Designing a minibinder against a DUF7684 domain-containing protein

The target is a DUF7684 domain-containing protein, with this sequence: MEKDCLDIRSYRIRANEAVHLSLPEQSYYIILAVNTDQILPEWRNWICEQIVYSRLCIQAMVAGHECSIWDDVLDETYLGFYNDQPPVDHCFMTTWHENETLEDITEFAKFSMELENVSNLVIVHIE

The starting binder, which serves as the first template, is: QRESRRIIKELLEFVEDLAQALEDYENNGYSGKVKFRGRSKEKIKEILEKYEEALEEEIEELEKQ

Predicted structure:
């Protein structure tokens, strides 16, 4: 790959349907673009668990419908996974974004990834 | 230049959110868009300093233009 190569994978999943996210085997950022408000809380939990249990997500960025709720659930899932005692050297940040375009969010993610020395970005469109 | 200003805006907002997260950590609260619960205060400060430096560098680059 090129000197500044980023591995960006982008795909769509349907809300409330059983799915296993396609996640990198190295540290990654994830953007969840939520395009529906018809989401079962249990399904949201399961998606957040997949991200948190991977142990490789450095930052999860949520945009769209109920993005602050998604952010809360990601944080709660993270704390639950580690029994409120996350590893000292582990970093997991969650953010939620209102009134921002996916282009702007992605550009910030790339900037932040360079600072954090992370080369994998996942963009998931939830429909 | 336009992308530099957009990055500066996003960085400023993120830095403000990180600073709020540090304050929330000290007060056992939650009020901001960035969450660090269950992490050390030292780690939060380290991250904040990193992004503050990045913000300063981007502003300097813009001012040279």
């Amino acid at each position: 790959m090129e000197k500044d190569c980023l591995d960006i994978r982008s795909y769509r999943i349907r809300a409330n349907e059983a799915v296993h996210l396609s996640l990198p085997e190295q540290s990654y950022y994830i953007i969840l673009a939520v395009n529906t408000d018809q989401i079962l809380p249990e399904w949201r939990n399961w998606i957040c668990e997949q991200i948190v249990y991977s142990r490789l997500c450095i930052q999860a960025m949520v945009a769209g419908h109920e993005c602050s709720i998604w952010d809360d659930v990601l944080d709660e899932t993270y704390l639950g996974f580690y029994n409120d005692q996350p590893p000292v050297d582990h970093c997991f940040m969650t953010t939620w974004h209102e009134n921002e375009t996916l282009e702007d969010i992605t550009e910030f993610a790339k900037f932040s990834m360079e600072l954090e020395n992370v080369s994998n970005l996942v963009i998931v469109h939830i429909e | 230049q336009r992308e530099s200003r957009r990055i500066i805006k996003e960085l400023l907002e993120f830095v403000e959110d990180l600073a709020q997260a540090l304050e929330d950590y000290e007060n056992n609260g939650y009020s901001g868009k960035v969450k660090f619960r269950g992490r050390s205060k030292e780690k939060i400060k380290e991250i904040l300093e990193k992004y503050e430096e990045a913000l300063e560098e981007e502003i300097e680059e813009l001012e040279k233009q």

All structures and binding outcomes here are computed predictions, with no experiment behind them.

Q: If K43I+E58A were made, would you expect a stronger or weaker binder?

A: Much weaker, by prediction. Both positions lie in the binder's second helix, where K43 only grazes target C91 and E58 rests against target F111. Alanine may be too short to reach that ring, but the mutant has no reliable binding pose, and neither change is tested alone.

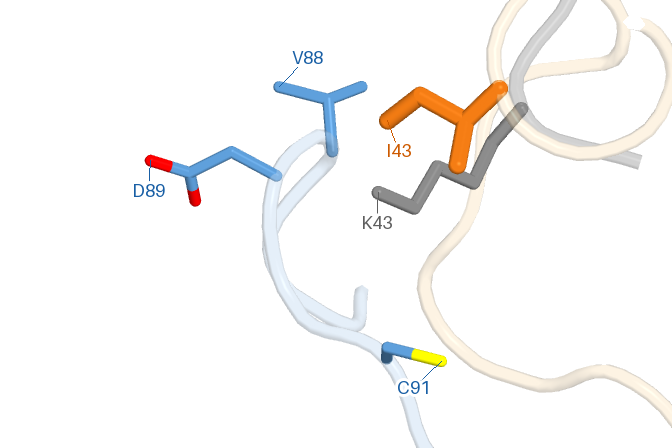
K43I beside target V88, D89 and C91, with the old side chain in gray, the new one in orange and target residues in blue. These views use one predicted model apiece and draw its polar contacts as dashes; only those that persist from model to model count as bonds in the text.

Q: Is predicted binding enhanced by F14V?

A: No, greatly diminished. F14, in the binder's first helix, lies against target M93 and F108, and the mutant cannot be placed with confidence. Valine is also hydrophobic, but probably too small to span these two residues as the ring does.

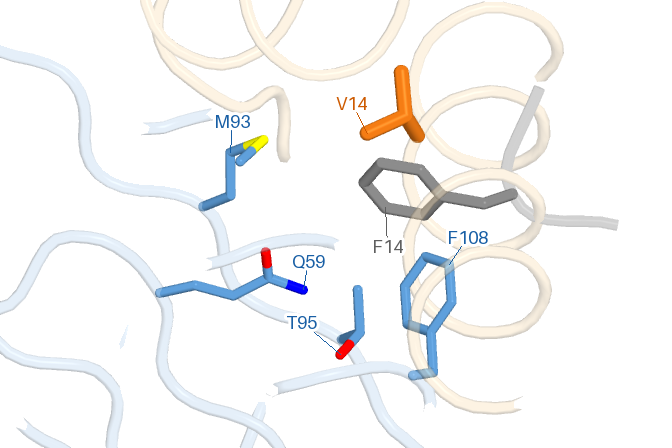
F14V laid onto the template's pose, near target Q59, M93, T95 and F108.

Q: Is predicted binding lower or higher after F14H+Y30N?

A: Lower. Histidine keeps a ring at binder position 14, but a smaller, more polar one that may suit target M93 and F108 less well. Binder loop residue Y30 only brushes target D72. The new contacts are uncertain, and either change could contribute.

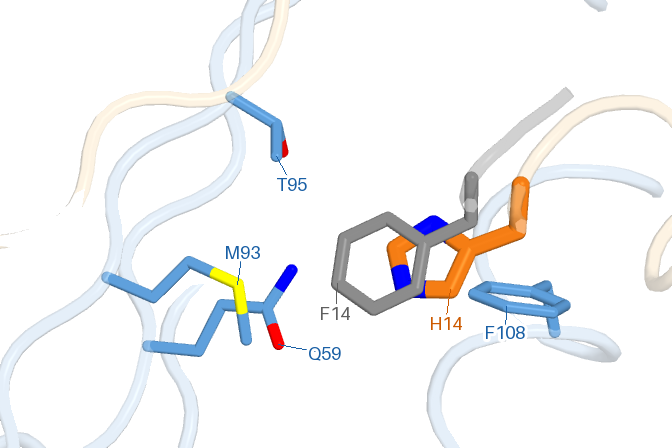
F14H with target Q59, M93, T95 and F108.

Q: Is this binder improved by K33Y+K50V?

A: It appears not; predicted binding worsens sharply. Binder loop residue K33 leans on target W96, while K50 in the second helix forms a salt bridge with target E116. Valine cannot keep that charge pair, a plausible cost, though no dependable pose shows what either new residue does.

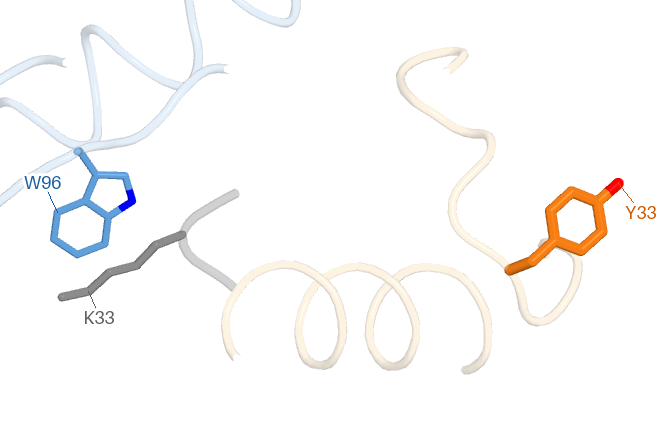
K33Y laid onto the template's pose, beside target W96.

Q: Up, down or flat: how does R37M affect predicted binding?

A: Far down. R37 sits on the binder's strand against target L79. Methionine could offer similar hydrophobic contact, so the loss suggests that arginine's charged tip matters near acidic target D75. The mutant's placement is too uncertain to confirm this.

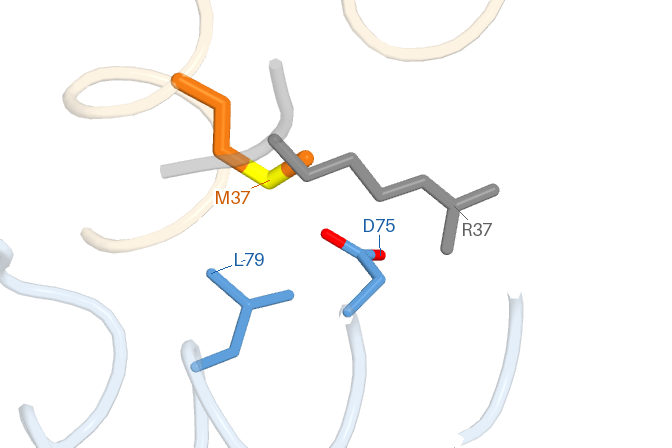
R37M laid onto the template's pose, with target D75 and L79.

Q: Would you expect G38W+Y51Q to give a stronger or weaker binder?

A: Much weaker, as modelled. Y51, in the binder's second helix, hydrogen-bonds to target S112 and E116 and presses against S112 and L115. Glutamine lacks its ring and reach. Tryptophan may also strain the binder loop at G38, which skims target L79, D84 and P86. No clear pose emerges to separate these explanations.

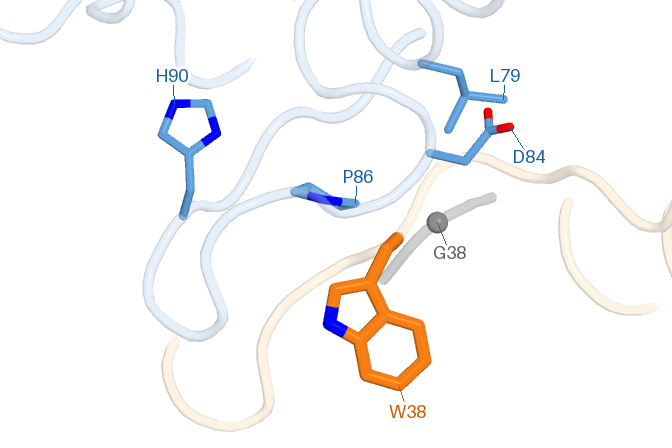
G38W laid onto the template's pose, near target L79, D84, P86 and H90.

Q: Does F14Y+G38D enhance predicted binding?

A: No, it diminishes it. Tyrosine adds a hydroxyl where binder F14 meets hydrophobic target M93 and F108, and aspartate brings negative charge to a loop near target D84. Either could be unfavorable, but the mutant's contacts are unresolved.

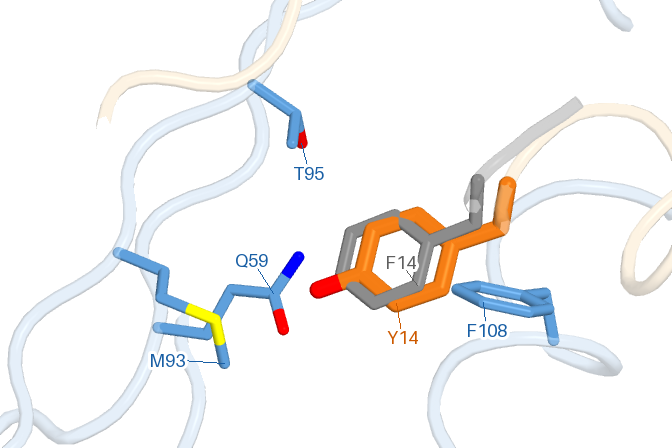
F14Y with target Q59, M93, T95 and F108.

Q: Is computed binding lower or higher after R6H+R37W?

A: Much lower. R6, in the binder's first helix, forms a salt bridge with target D104 that the shorter, mostly neutral histidine is unlikely to keep. Binder position 37, beside target L79, again loses its charge. With no trustworthy pose, the cost of removing these charges remains an inference.

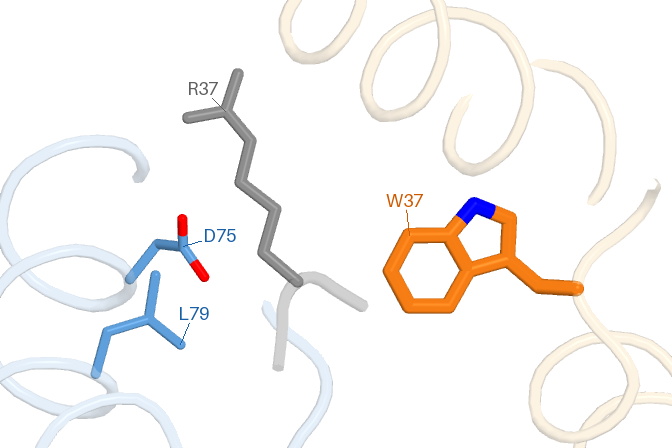
R37W laid onto the template's pose, with target D75 and L79.

Q: Is the binder improved by I7L+K50Q?

A: It appears not; predicted binding falls steeply. I7, in the binder's first helix, touches target E107 and F111, and leucine is a conservative replacement. Glutamine removes the charge that pairs with target E116, making it the likelier culprit, although the mutant has no settled pose.

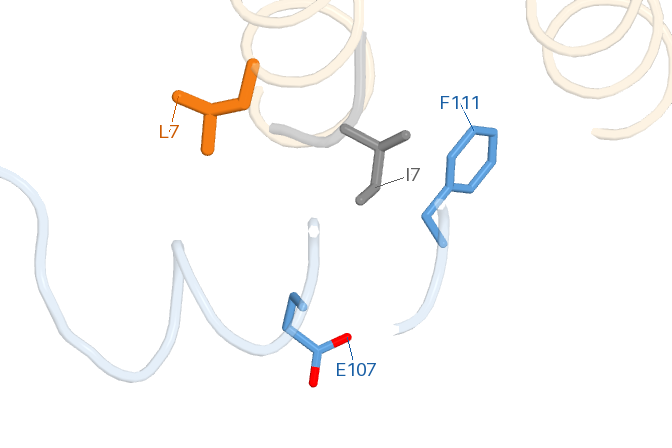
I7L laid onto the template's pose, with target E107 and F111.

Q: Up, down or flat: what does E10S+F36Y do to predicted binding?

A: Up. E10, in the binder's first helix, sits close to the like charges of target E100 and D104. Serine presumably relieves that repulsion while still touching target F108. On the binder's strand, Y36 keeps the contact with target M93 and adds C91. Either change may help, and both enter the template.

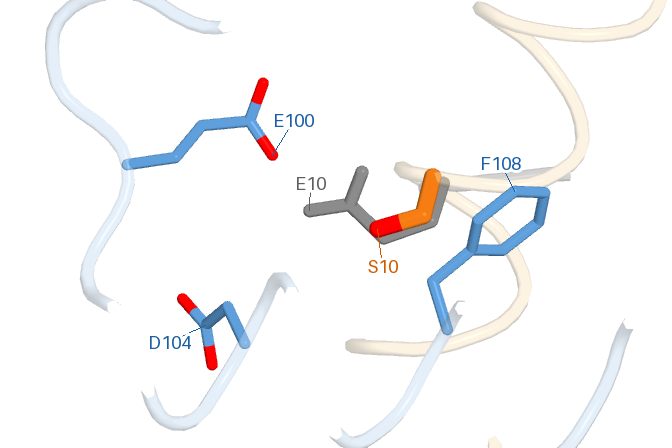
E10S with target E100, D104 and F108.

Q: If E3K were made, would you expect a stronger or weaker binder?

A: Stronger, by prediction. E3, early in the binder's first helix, makes only glancing contact with target E107, another acid. Lysine forms a salt bridge with it, so the gain probably comes from matching the local negative charge. K3 joins the template.

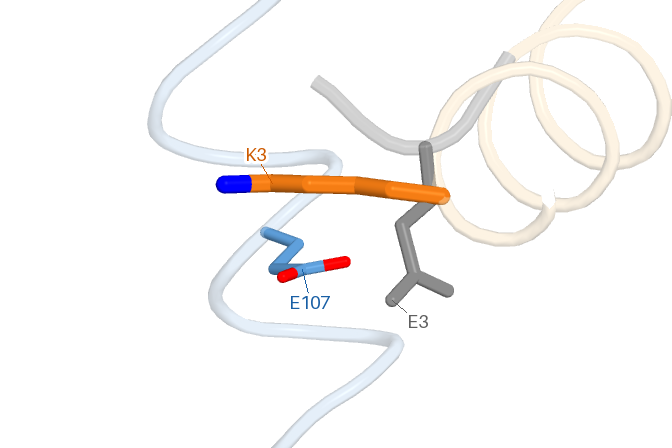
E3K beside target E107.

Q: Is predicted binding enhanced by I7Y+L11R?

A: No, greatly diminished. In the binder's first helix, Y7 touches target E107 but loses F111. R11 still meets target F108 and F111, though a charged residue probably suits these rings less well than leucine. Binder S10 also loses target F108, and the bridge from binder K50 to target E116 breaks.

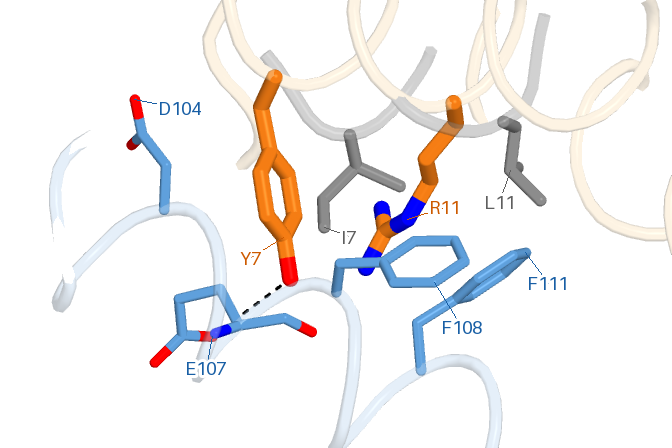
I7Y+L11R with target D104, E107, F108 and F111.

Q: Is modelled binding lower or higher after L11I+Y36L?

A: Much lower. Binder I11 keeps target F111 but loses F108, and binder L36 keeps target M93 but loses C91. The backbone hydrogen bond from binder K33 to target W96 also goes, although binder R39 gains one to target F92. Shape seems to matter here as well as hydrophobicity.

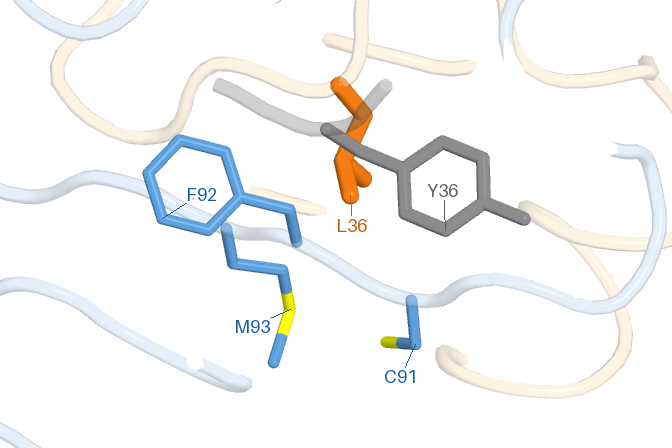
Y36L with target C91, F92 and M93.

Q: Is the binder improved by F14K+Y51L?

A: It appears not; predicted binding is far worse. Binder K14 gains a salt bridge with target E100 but leaves M93. Binder L51 touches target F108, F111 and L115 but cannot hydrogen-bond to S112 and E116. The binder shifts, and the new contacts apparently fail to repay those lost.

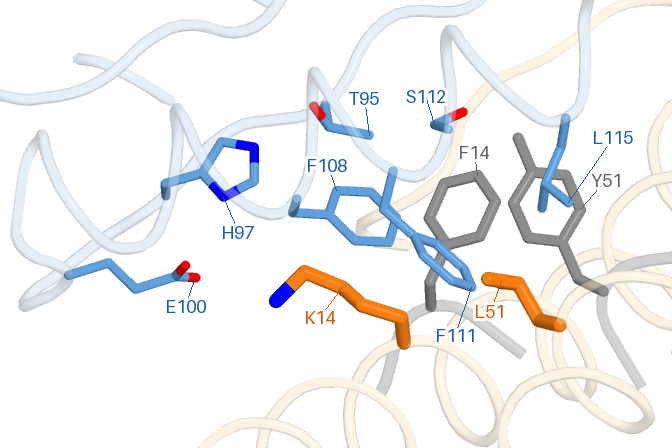
F14K+Y51L among target residues including E100, F108, F111, S112 and L115.

Q: Up, down or flat: how does K33L+R37K affect predicted binding?

A: Down. In the current template, K33 and R37 make backbone hydrogen bonds to target W96 and F92, respectively. R37 also bridges to target D75 and lies along Y78 and L79. In the shifted mutant, L33 has no stable contact and K37 retains only target L79. Positive charge alone may not suffice at 37, though K33L could share the blame.

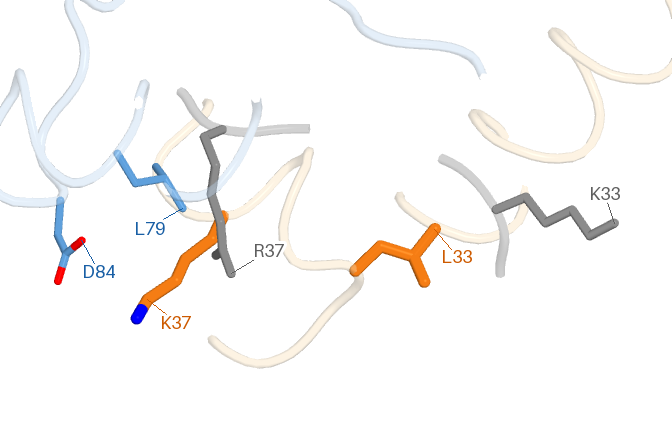
K33L+R37K near target L79 and D84, with the old binder laid onto the new pose.

Q: Would V34L+K35M be expected to make a stronger or weaker binder?

A: Weaker, as computed. On the binder's strand, V34 rests on target T95, while K35 forms salt bridges with target D71 and D72 and a backbone hydrogen bond with T94. L34 merely grazes target D75. M35 touches target M93 and T94 but makes none of those bonds, and binder K33 loses target W96, suggesting a loosened strand.

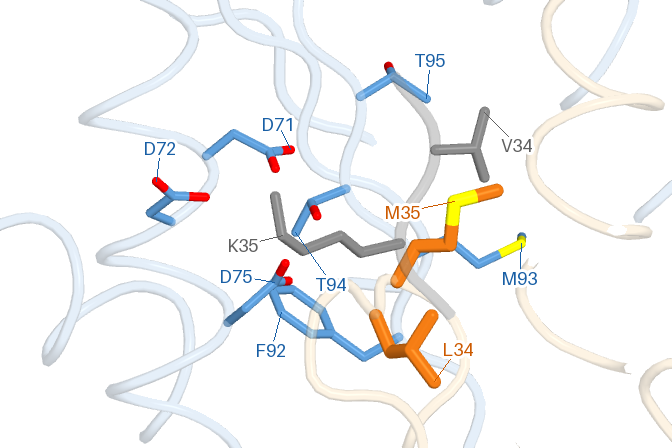
V34L+K35M with target D71, D72, D75 and F92 through T95.

Q: Is predicted binding enhanced by R39Y+E58Q?

A: No, diminished. Binder R39 lies along the target loop from Q85 to V88. Tyrosine instead contacts target C91 and M93 and hydrogen-bonds to the F92 backbone. It may displace its neighbors, since binder Y36 loses target C91 and binder R37 loses target Y78 and F92. Binder Q58 touches target F111 as glutamate does.

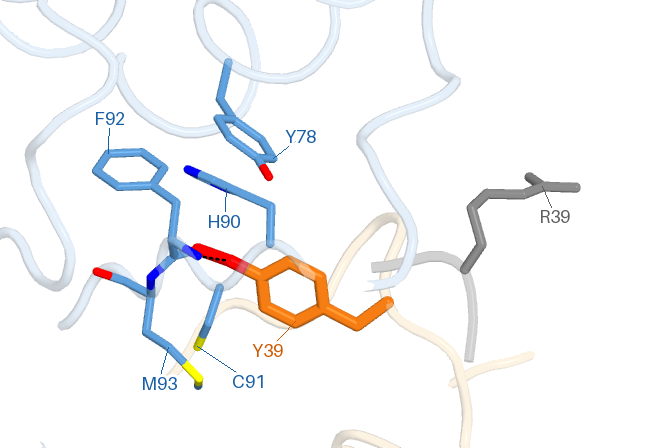
R39Y near target Y78 and H90 through M93, with the old binder laid onto the new pose.

Q: Is predicted binding lower or higher after K33E+K35N?

A: Lower. Binder E33 loses target W96, and binder N35 gives up target D71, D72, D75 and T94, only brushing P86. The pose shifts, and although binder R37 picks up target D71, binder V34 and Y36 lose their packing. A less positive strand probably suits this acidic surface poorly.

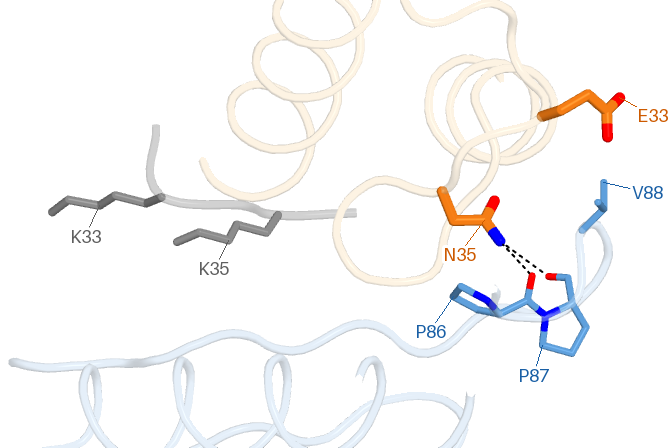
K33E+K35N near target P86, P87 and V88, with the old binder laid onto the new pose.

Q: Is the binder improved by I7L+E58Q?

A: It appears so; predicted binding rises, and both changes are kept. Binder L7 trades target E107 for F108 while retaining F111, plausibly a better hydrophobic match. Binder Q58 stays against target F111. Each change has also appeared in a losing pair, so a pair's result need not describe its parts, and neither earns sole credit here.

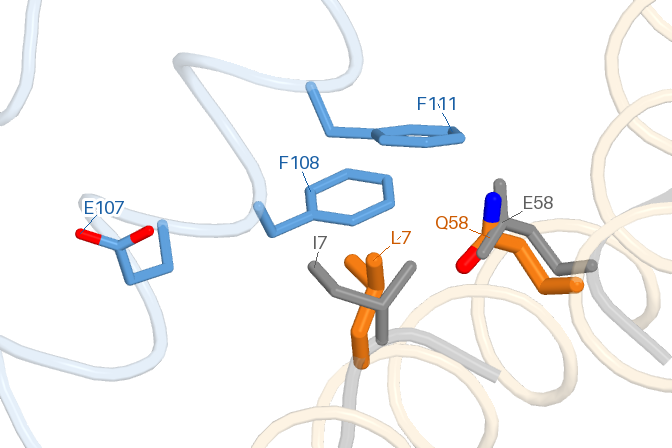
I7L+E58Q with target E107, F108 and F111.

The best design carries E3K+I7L+E10S+F36Y+E58Q and is predicted to bind far better than the start: QRKSRRLIKSLLEFVEDLAQALEDYENNGYSGKVKYRGRSKEKIKEILEKYEEALEEQIEELEKQ

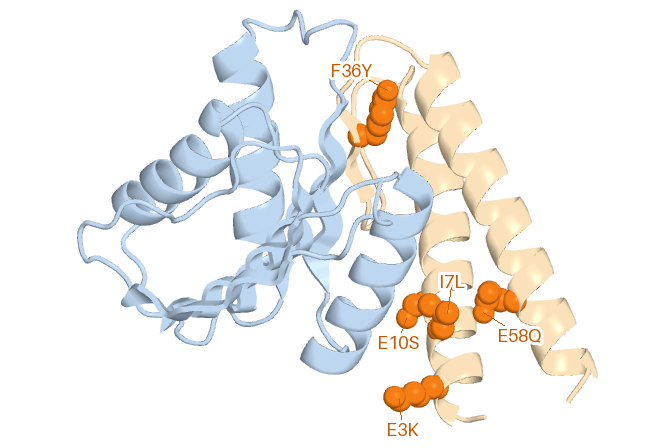
The whole final complex, with the target in pale blue, the binder in pale orange and side chains that differ from the start as orange spheres.

The predictions favor a binder that covers target M93, F108, F111 and L115 with well-fitted hydrophobic side chains: leucines at 7 and 11, phenylalanine at 14 and tyrosines at 36 and 51, the last also hydrogen-bonding to target S112 and E116. They also favor backbone pairing of binder residues 33 to 37 with the target strand from F92 to W96, with binder K35 and R37 facing target D71, D72 and D75, and binder R39 along the neighboring target loop.

Around the helices, the predictions favor positive or neutral residues opposite the target's acids: binder R6 at target D104, binder K50 at target E116, and a small, uncharged residue at binder position 10. Lysine at binder position 3 helps when introduced, although its bridge to target E107 is not among the final model's contacts. The changes to avoid, on these predictions, are shrinking binder F14, putting charge into the hydrophobic patch, and replacing the basic residues along the strand or at position 50, bearing in mind that most of this evidence comes from paired changes.